# Side-chain substitutions in a minibinder against a DUF882 protein

The target is a DUF882 domain-containing protein from a Chlorobiota bacterium.

Target sequence: MPVKRYSVTTDGDQPVGRHFKVSEFACRDGSDTVLISSETVELLDKIREYYDAPVHINSGYRTPTYNRSIGGAKHSQHMLGTAADFVVRGKTPQEVQRDLKAGKIFGEHMGGLGCYRSFTHIDTGPKRRWQG

Starting binder, the first reference: DKVEEFRKELEEIKKQAENGEIDPETAADKMMELMFKRLEELITNEDIQEVLEFFQQFHYQLVEENGLEEEFFPH

Predicted structure:
Amino acid sequence: MPVKRYSVTTDGDQPVGRHFKVSEFACRDGSDTVLISSETVELLDKIREYYDAPVHINSGYRTPTYNRSIGGAKHSQHMLGTAADFVVRGKTPQEVQRDLKAGKIFGEHMGGLGCYRSFTHIDTGPKRRWQG
Amino acid sequence: DKVEEFRKELEEIKKQAENGEIDPETAADKMMELMFKRLEELITNEDIQEVLEFFQQFHYQLVEENGLEEEFFPH
Repeated sequence: MPVKRYSVTTDGDQPVGRHFKVSEFACRDGSDTVLISSETVELLDKIREYYDAPVHINSGYRTPTYNRSIGGAKHSQHMLGTAADFVVRGKTPQEVQRDLKAGKIFGEHMGGLGCYRSFTHIDTGPKRRWQG
Repeated sequence: DKVEEFRKELEEIKKQAENGEIDPETAADKMMELMFKRLEELITNEDIQEVLEFFQQFHYQLVEENGLEEEFFPH
């Protein structure tokens, strides 16, 4: 789980993976520190490439304080920098979730997959499946 | 070294849960709190990665063994 610590101020425009930059994963509370897993970014890169469409990161890294403030899970993978909530332009979340479950994008996913009405959650923690 | 001391601290928390001295949910919380505390003390990405790997090893093992998977699901 190759997680690195970045600074939004210093590193925000720095590329991570093939299609993203550091600032896209920053905590919504304005914190300068952001944790990003290169394994999770690789999955997002593959999703971006499979659909040939922009992937918007709704939520990446969360500080513990921010995670509590929005009612996030007490041990959320977002606090480790290993999770992303995302949408794909021109695709419904349900379509993306179906394709991920079927192994069409990068085979069987060995981490978390959360299926929400308006977005998809993916992480590189323990294998878990749920409906939001 | 800081990373090895962190690993030993995690091991001790896990043993306390196994021995019944604290409940597994409390142990999982303590591991998470300790991890964030130690991350603030680290400078290099190599040390940060090692701390997160040890955390994940011990914490996920504890969670799985005791049916605490709910804490991994966002709300």

All structures and effects on binding here are computed predictions, with nothing measured at the bench.

## Trial 1: Phe36Arg

Binder Phe36, in helix 2, rests against target Pro64 and Met79. With Phe36Arg, the binder is predicted to bind less avidly than the reference, which stays. The variant cannot be placed reliably on the target, probably because a charged side chain suits this nonpolar patch poorly.

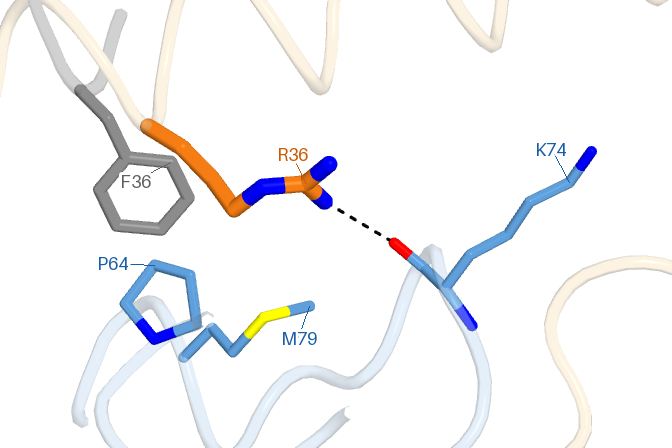
Phe36Arg, with the old side chain in gray, the new one in orange, and target Pro64, Lys74 and Met79 in blue. Only one of the repeated predictions is pictured each time, with dashes for its possible hydrogen bonds; the text goes by what most predictions agree on, which may be fewer bonds.

## Trial 2: Pro74Asn

Pro74, in the binder's tail, touches target His121 and Trp130, and its backbone hydrogen-bonds to target Tyr116. Predicted affinity after Pro74Asn is improved, making this the reference.

Asn74 stays against target Trp130 and hydrogen-bonds to target Arg128. Binder Phe72 trades its Arg128 contacts for a backbone hydrogen bond with target His75, while binder Phe73 leaves Trp130 and gains that same histidine. Removing proline's rigid ring may let the tail settle more favorably.

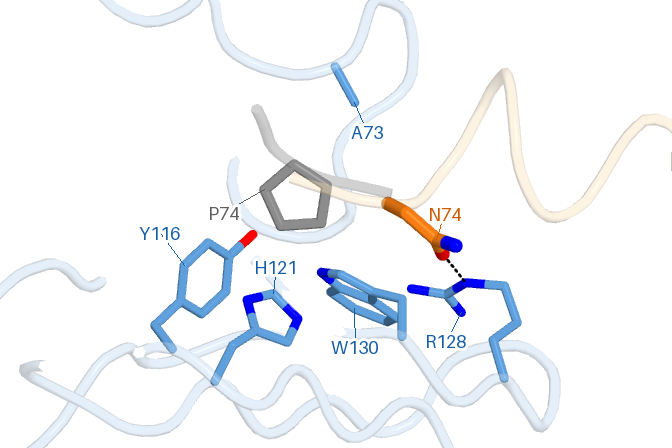
Pro74Asn with target Ala73, Tyr116, His121, Arg128 and Trp130.

## Trial 3: Phe72Leu

Binder Phe72, in helix 4, now lies against target His75 and pairs with its backbone. In the model, Phe72Leu seems to favor complex formation, and it is carried forward. Leucine preserves those interactions and also reaches target Lys74. Its smaller, branched shape may fit better beside the lysine's hydrocarbon stem.

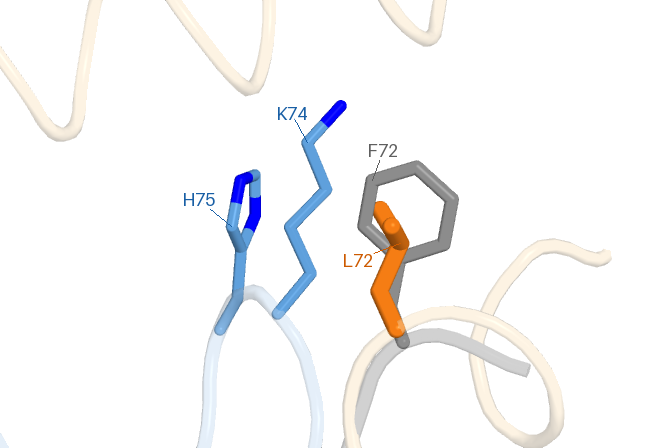
Phe72Leu with target Lys74 and His75.

## Trial 4: Gln56Lys + Phe73Tyr

Binder Gln56, in helix 3, touches target Met1, while binder Phe73, in helix 4, meets target His75, Pro126 and Arg128. The computed verdict on the pair is beneficial, and both enter the reference.

Lys56 only grazes target Val3 and Thr82, and Tyr73 retains the ring's partners. Binder Asp29 gains packing against target Lys74, as does binder Glu69 against target Arg128. These neighboring adjustments may help, but neither substitution can be credited alone.

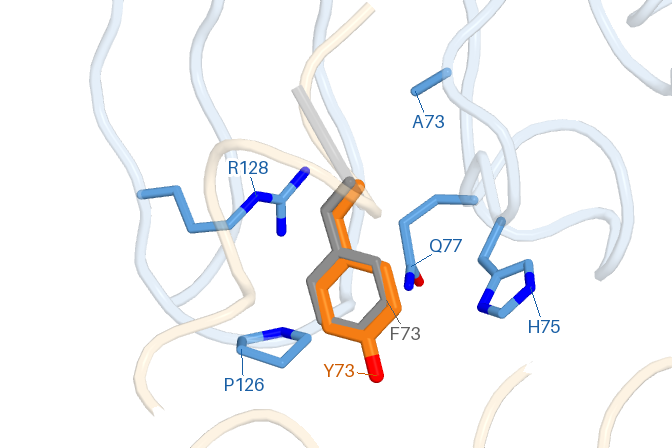
Phe73Tyr with target Ala73, His75, Gln77, Pro126 and Arg128.

## Trial 5: Tyr73Ser

Binder Tyr73 sits among target His75, Pro126 and Arg128. The Tyr73Ser variant is expected to bind far less avidly, so tyrosine stays. Serine hydrogen-bonds to target Arg128 and touches Trp130, but the ring's packing disappears and binder Leu72 loses its backbone bond to target His75. The ring likely holds this whole segment in position.

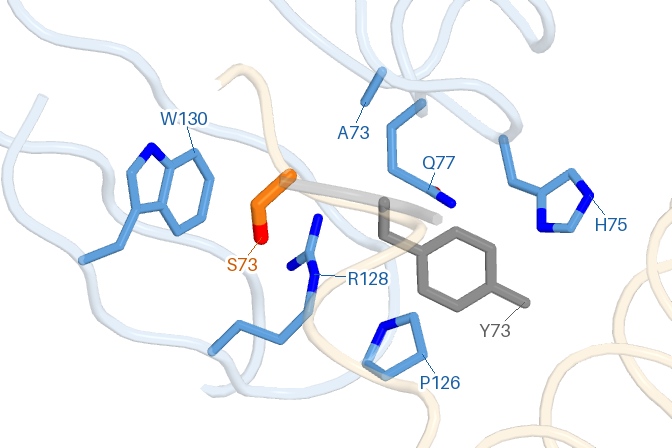
Tyr73Ser with target Ala73, His75, Gln77, Pro126, Arg128 and Trp130.

## Trial 6: Phe6Ala

Binder Phe6, in helix 1, has no lasting contact with the target. Modelled affinity after Phe6Ala is essentially unchanged, and the reference stands. Alanine also stays out of the interface, which plausibly explains the tolerance.

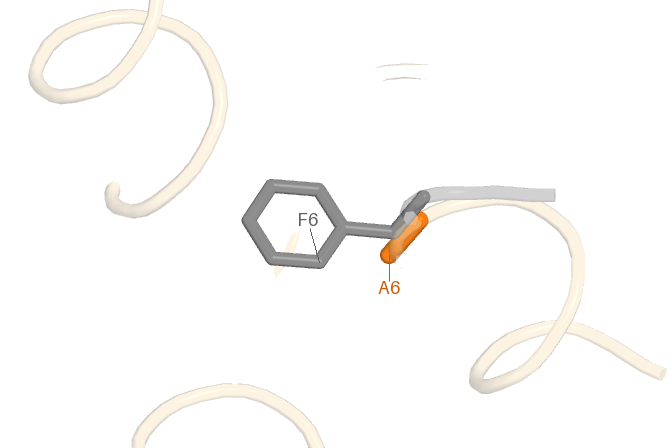
Phe6Ala, with no target residue near enough to draw.

## Trial 7: Asp29Tyr + Phe36Leu

In binder helix 2, Asp29 forms a salt bridge with target Lys74 and a hydrogen bond to target His75, while Phe36 covers target Pro64 and Met79. The pair is predicted to disfavor complex formation strongly and is dropped. No dependable bound structure emerges. Replacing the carboxylate with a bulky neutral ring is a plausible cause, although this trial cannot separate the substitutions.

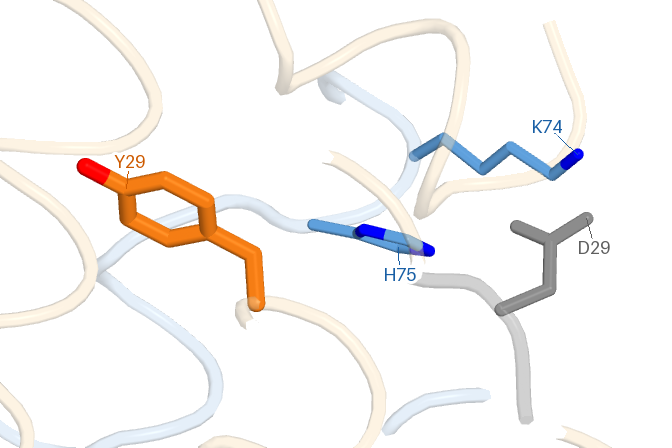
Asp29Tyr, overlaid on the reference pose, with target Lys74 and His75.

## Trial 8: Leu39Val

Binder Leu39, in helix 2, hydrogen-bonds through its backbone to target Arg5. The prediction rates Leu39Val inconsequential, so leucine remains. Valine makes the same bond, which presumably depends little on the side chain.

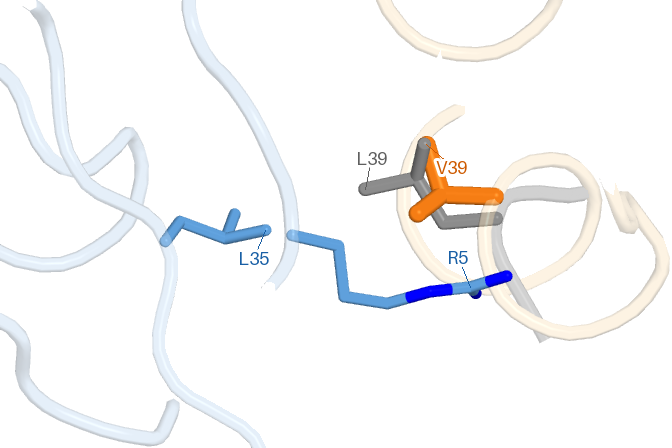
Leu39Val with target Arg5 and Leu35.

## Trial 9: Tyr73Lys

Tyr73Lys replaces the binder ring that lies against target His75, Pro126 and Arg128. This binder is predicted to bind far less avidly and is set aside.

Lysine touches target Trp130 instead. The binder's own His75 gains hydrogen bonds to target Arg62 and Asp85, but binder Glu25 loses its salt bridge with target Lys74. A flexible chain probably cannot replace the ring's broad surface, and a positive charge near target Arg128 may add to the cost.

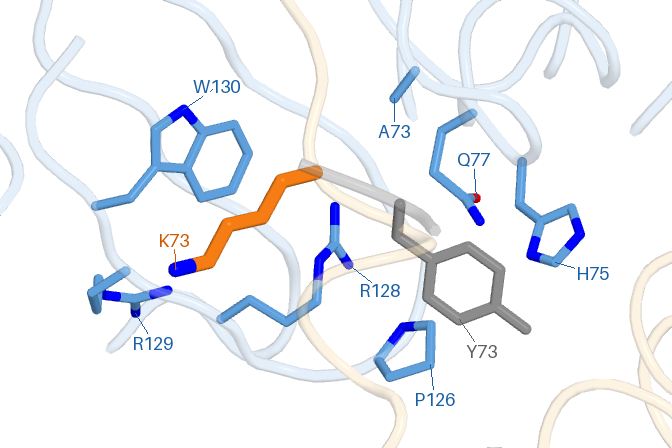
Tyr73Lys with target Ala73, His75, Gln77, Pro126, Arg128, Arg129 and Trp130.

## Trial 10: Asp29His + Lys56Ala

Binder Asp29 engages target Lys74 and His75, whereas binder Lys56 merely brushes target Val3 and Thr82. Computed affinity after both substitutions is sharply reduced, and neither is kept.

His29 still touches target Lys74 and hydrogen-bonds to target His75, and Ala56 meets target Met1. However, the salt bridges from binder positions 25 and 29 to Lys74 are gone. Lost charge pairing is the likely problem, though Lys56Ala may contribute.

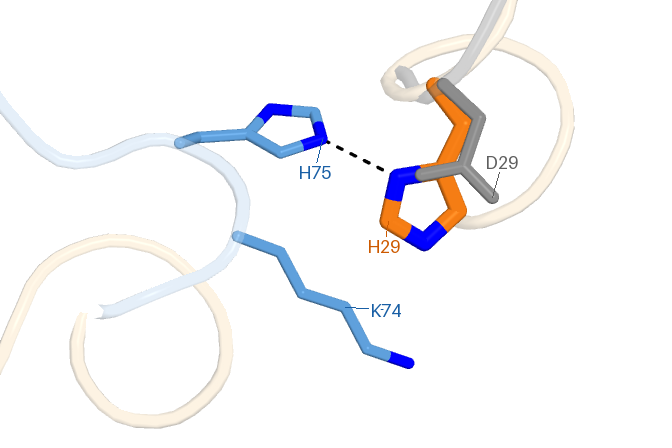
Asp29His with target Lys74 and His75.

## Trial 11: Phe36Leu + Leu42Asn

Binder Phe36 contacts target Pro64 and Met79, and the backbone of binder loop residue Leu42 bonds to target Arg5. In the model, the pair seems to leave complex formation unaffected, and the reference holds.

Leu36 covers the same nonpolar patch. Asn42 hardly reaches Arg5, but the backbone of binder Ile43 takes over the bond, perhaps compensating. Leucine's tolerance here suggests that Asp29Tyr was the main liability in trial 7.

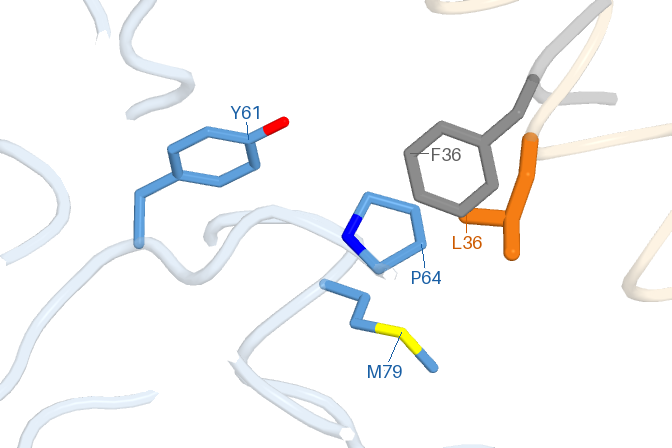
Phe36Leu with target Tyr61, Pro64 and Met79.

## Trial 12: Asn45His + Tyr73Lys

Binder Asn45, in helix 3, touches target Lys4 and hydrogen-bonds to the backbone of target Arg5. Binder Tyr73 meets target His75, Pro126 and Arg128. The computed verdict is strongly detrimental, and the pair is discarded.

The binder shifts on the target, with His45 bonding to Arg5 through its own backbone and Lys73 again touching target Trp130. Tyr73Lys alone already carries a large predicted penalty, so the role of Asn45His is unresolved.

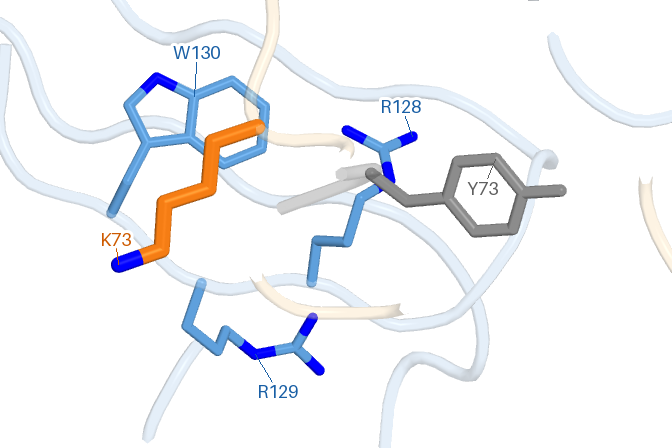
Tyr73Lys, with the reference binder overlaid on the new pose, beside target Arg128, Arg129 and Trp130.

## Trial 13: Arg38Thr + Ile43Lys

Binder Arg38, in helix 2, has no persistent target partner, and Ile43, in the following loop, skims target Arg5. With both substitutions, the binder is expected to bind more avidly and becomes the reference. Thr38 likewise lacks a partner, and Lys43 remains at the fringe of Arg5. The contacts do not explain the gain.

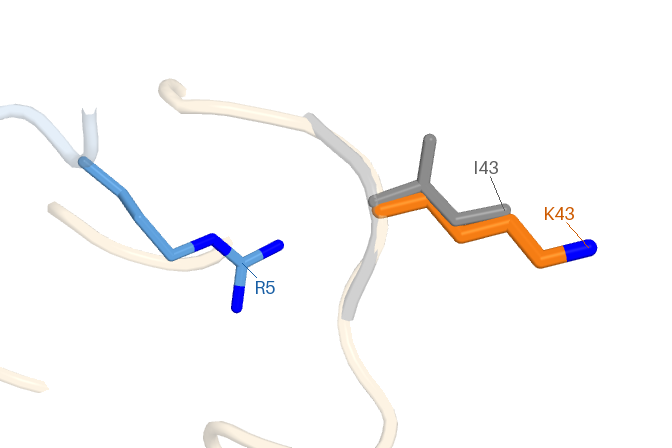
Ile43Lys with target Arg5.

## Trial 14: Gln49Tyr + Asn74Trp

Binder Gln49, in helix 3, rests on target Pro2, while binder Asn74 hydrogen-bonds to target Arg128 and touches target Trp130. Predicted affinity after this pair is greatly reduced, so the reference stays.

Tyr49 adds contact with target Met1. Trp74 lies against Arg128 and Trp130 without the hydrogen bond, and binder Glu69 loses touch with Arg128. Disturbing the arginine's polar surroundings may outweigh the added aromatic surface, but either substitution could be responsible.

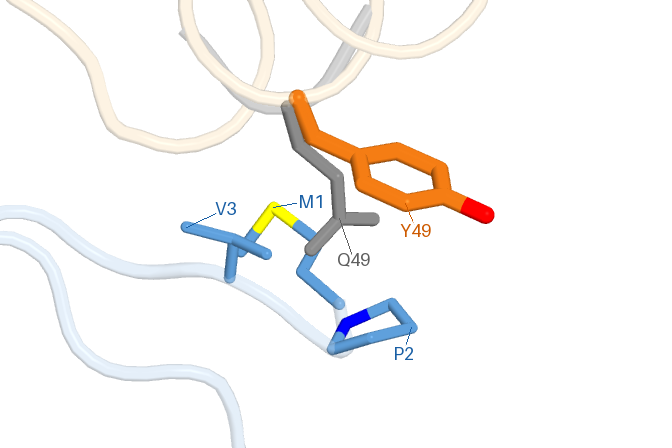
Gln49Tyr with target Met1, Pro2 and Val3.

## Trial 15: Leu42Phe + Leu72Phe

Binder Leu42 bonds through its backbone to target Arg5, and binder Leu72 fits against target Lys74 and His75. The pair is predicted to disfavor complex formation markedly and is rejected. Both phenylalanines preserve the backbone bonds, but Phe72 gives up Lys74. Undoing trial 3 probably accounts for some of the loss, while the share of Leu42Phe is unknown.

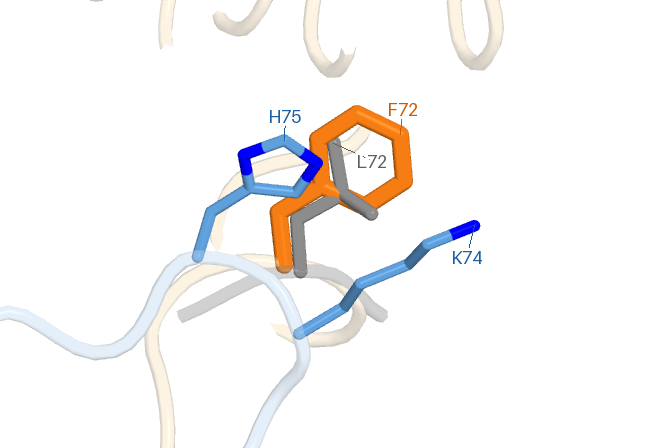
Leu72Phe with target Lys74 and His75.

## Trial 16: Leu39Ile

Binder Leu39 reaches target Arg5 by a main-chain hydrogen bond. Leu39Ile is computed to be inconsequential and is not adopted. The bond survives, as with valine, suggesting that these aliphatic side chains are interchangeable here.

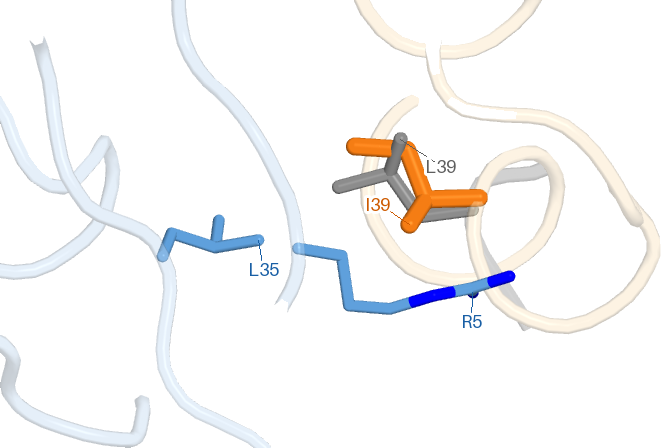
Leu39Ile with target Arg5 and Leu35.

## Trial 17: Tyr73Gln

Tyr73Gln puts a neutral amide where the binder's ring meets target His75, Pro126 and Arg128. The variant is expected to bind far less avidly, and tyrosine is retained.

Glutamine touches target Trp130 instead, and binder His59 and Leu72 lose their hydrogen bonds to target His75. Since serine, lysine and glutamine all fare poorly, the missing ring is a likelier common cause than charge.

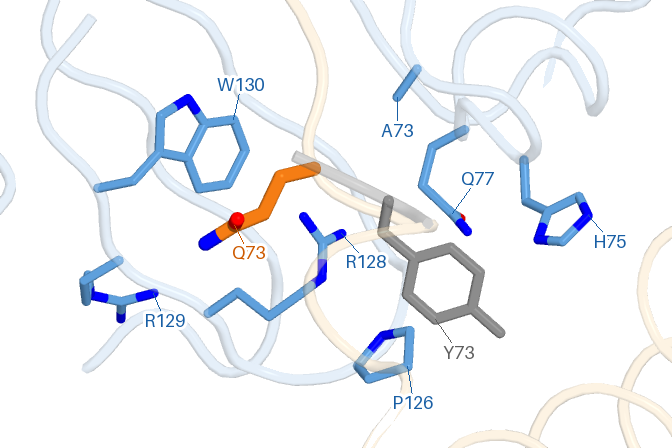
Tyr73Gln with target Ala73, His75, Gln77, Pro126, Arg128, Arg129 and Trp130.

## Trial 18: Met35Leu + Glu71Lys

Binder Met35, in helix 2, lightly contacts target Leu80, and binder Glu71, in helix 4, has no stable target partner. Modelled affinity after the pair is improved, and both are kept. Binder Leu35 and Lys71 engage the target no more than their predecessors. Altered helix stability or overall charge might matter, but the contacts offer no explanation.

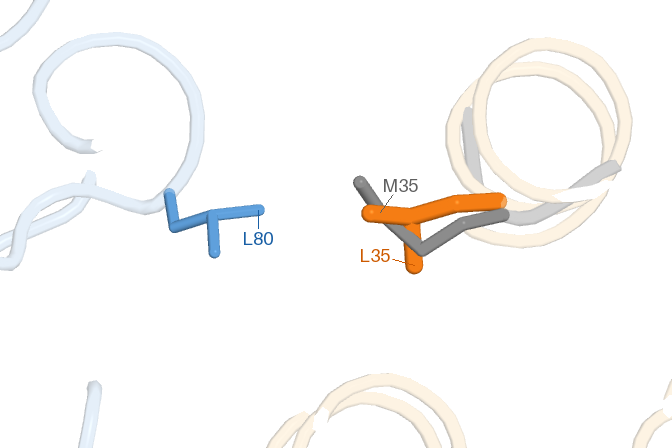
Met35Leu with target Leu80.

## The resulting design

The best design carries Met35Leu + Arg38Thr + Ile43Lys + Gln56Lys + Glu71Lys + Phe72Leu + Phe73Tyr + Pro74Asn. It is predicted to bind far better than the start, with a confidently modelled interface.

Final sequence: DKVEEFRKELEEIKKQAENGEIDPETAADKMMELLFKTLEELKTNEDIQEVLEFFKQFHYQLVEENGLEEKLYNH

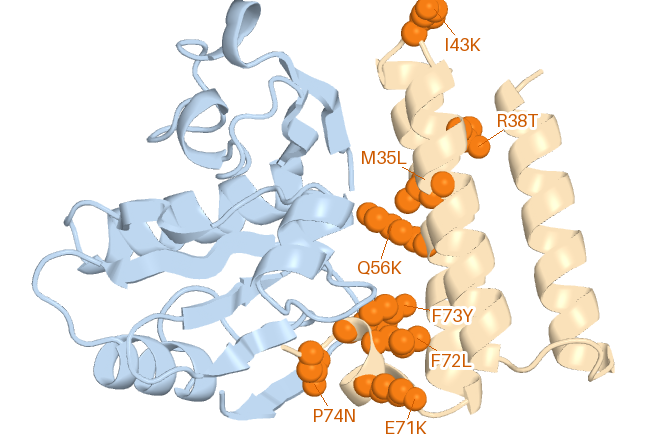
The final complex, with the target in pale blue, the binder in pale orange, and side chains that differ from the start as orange spheres.

## What this target wants from a binder

The predictions are clearest at the binder's C-terminus. They favor an aromatic ring at 73 against target His75, Pro126 and Arg128, leucine over phenylalanine at 72 beside target Lys74, and asparagine over proline at 74, hydrogen-bonding to target Arg128.

In helix 2, they favor a hydrophobic side chain at 36 for target Pro64 and Met79. Paired substitutions also point to an acid at 29, which joins binder Glu25 in pairing with target Lys74. Binder Met32, Ile48, Leu52, Phe55, His59 and Tyr60 supply further packing, though their preferences are untested. Position 39 binds through its backbone and accepts leucine, valine or isoleucine.

The predictions argue against arginine at 36, polar nonaromatic residues at 73 and, less certainly, removing the charge at 29 or placing bulky aromatics at both 49 and 74.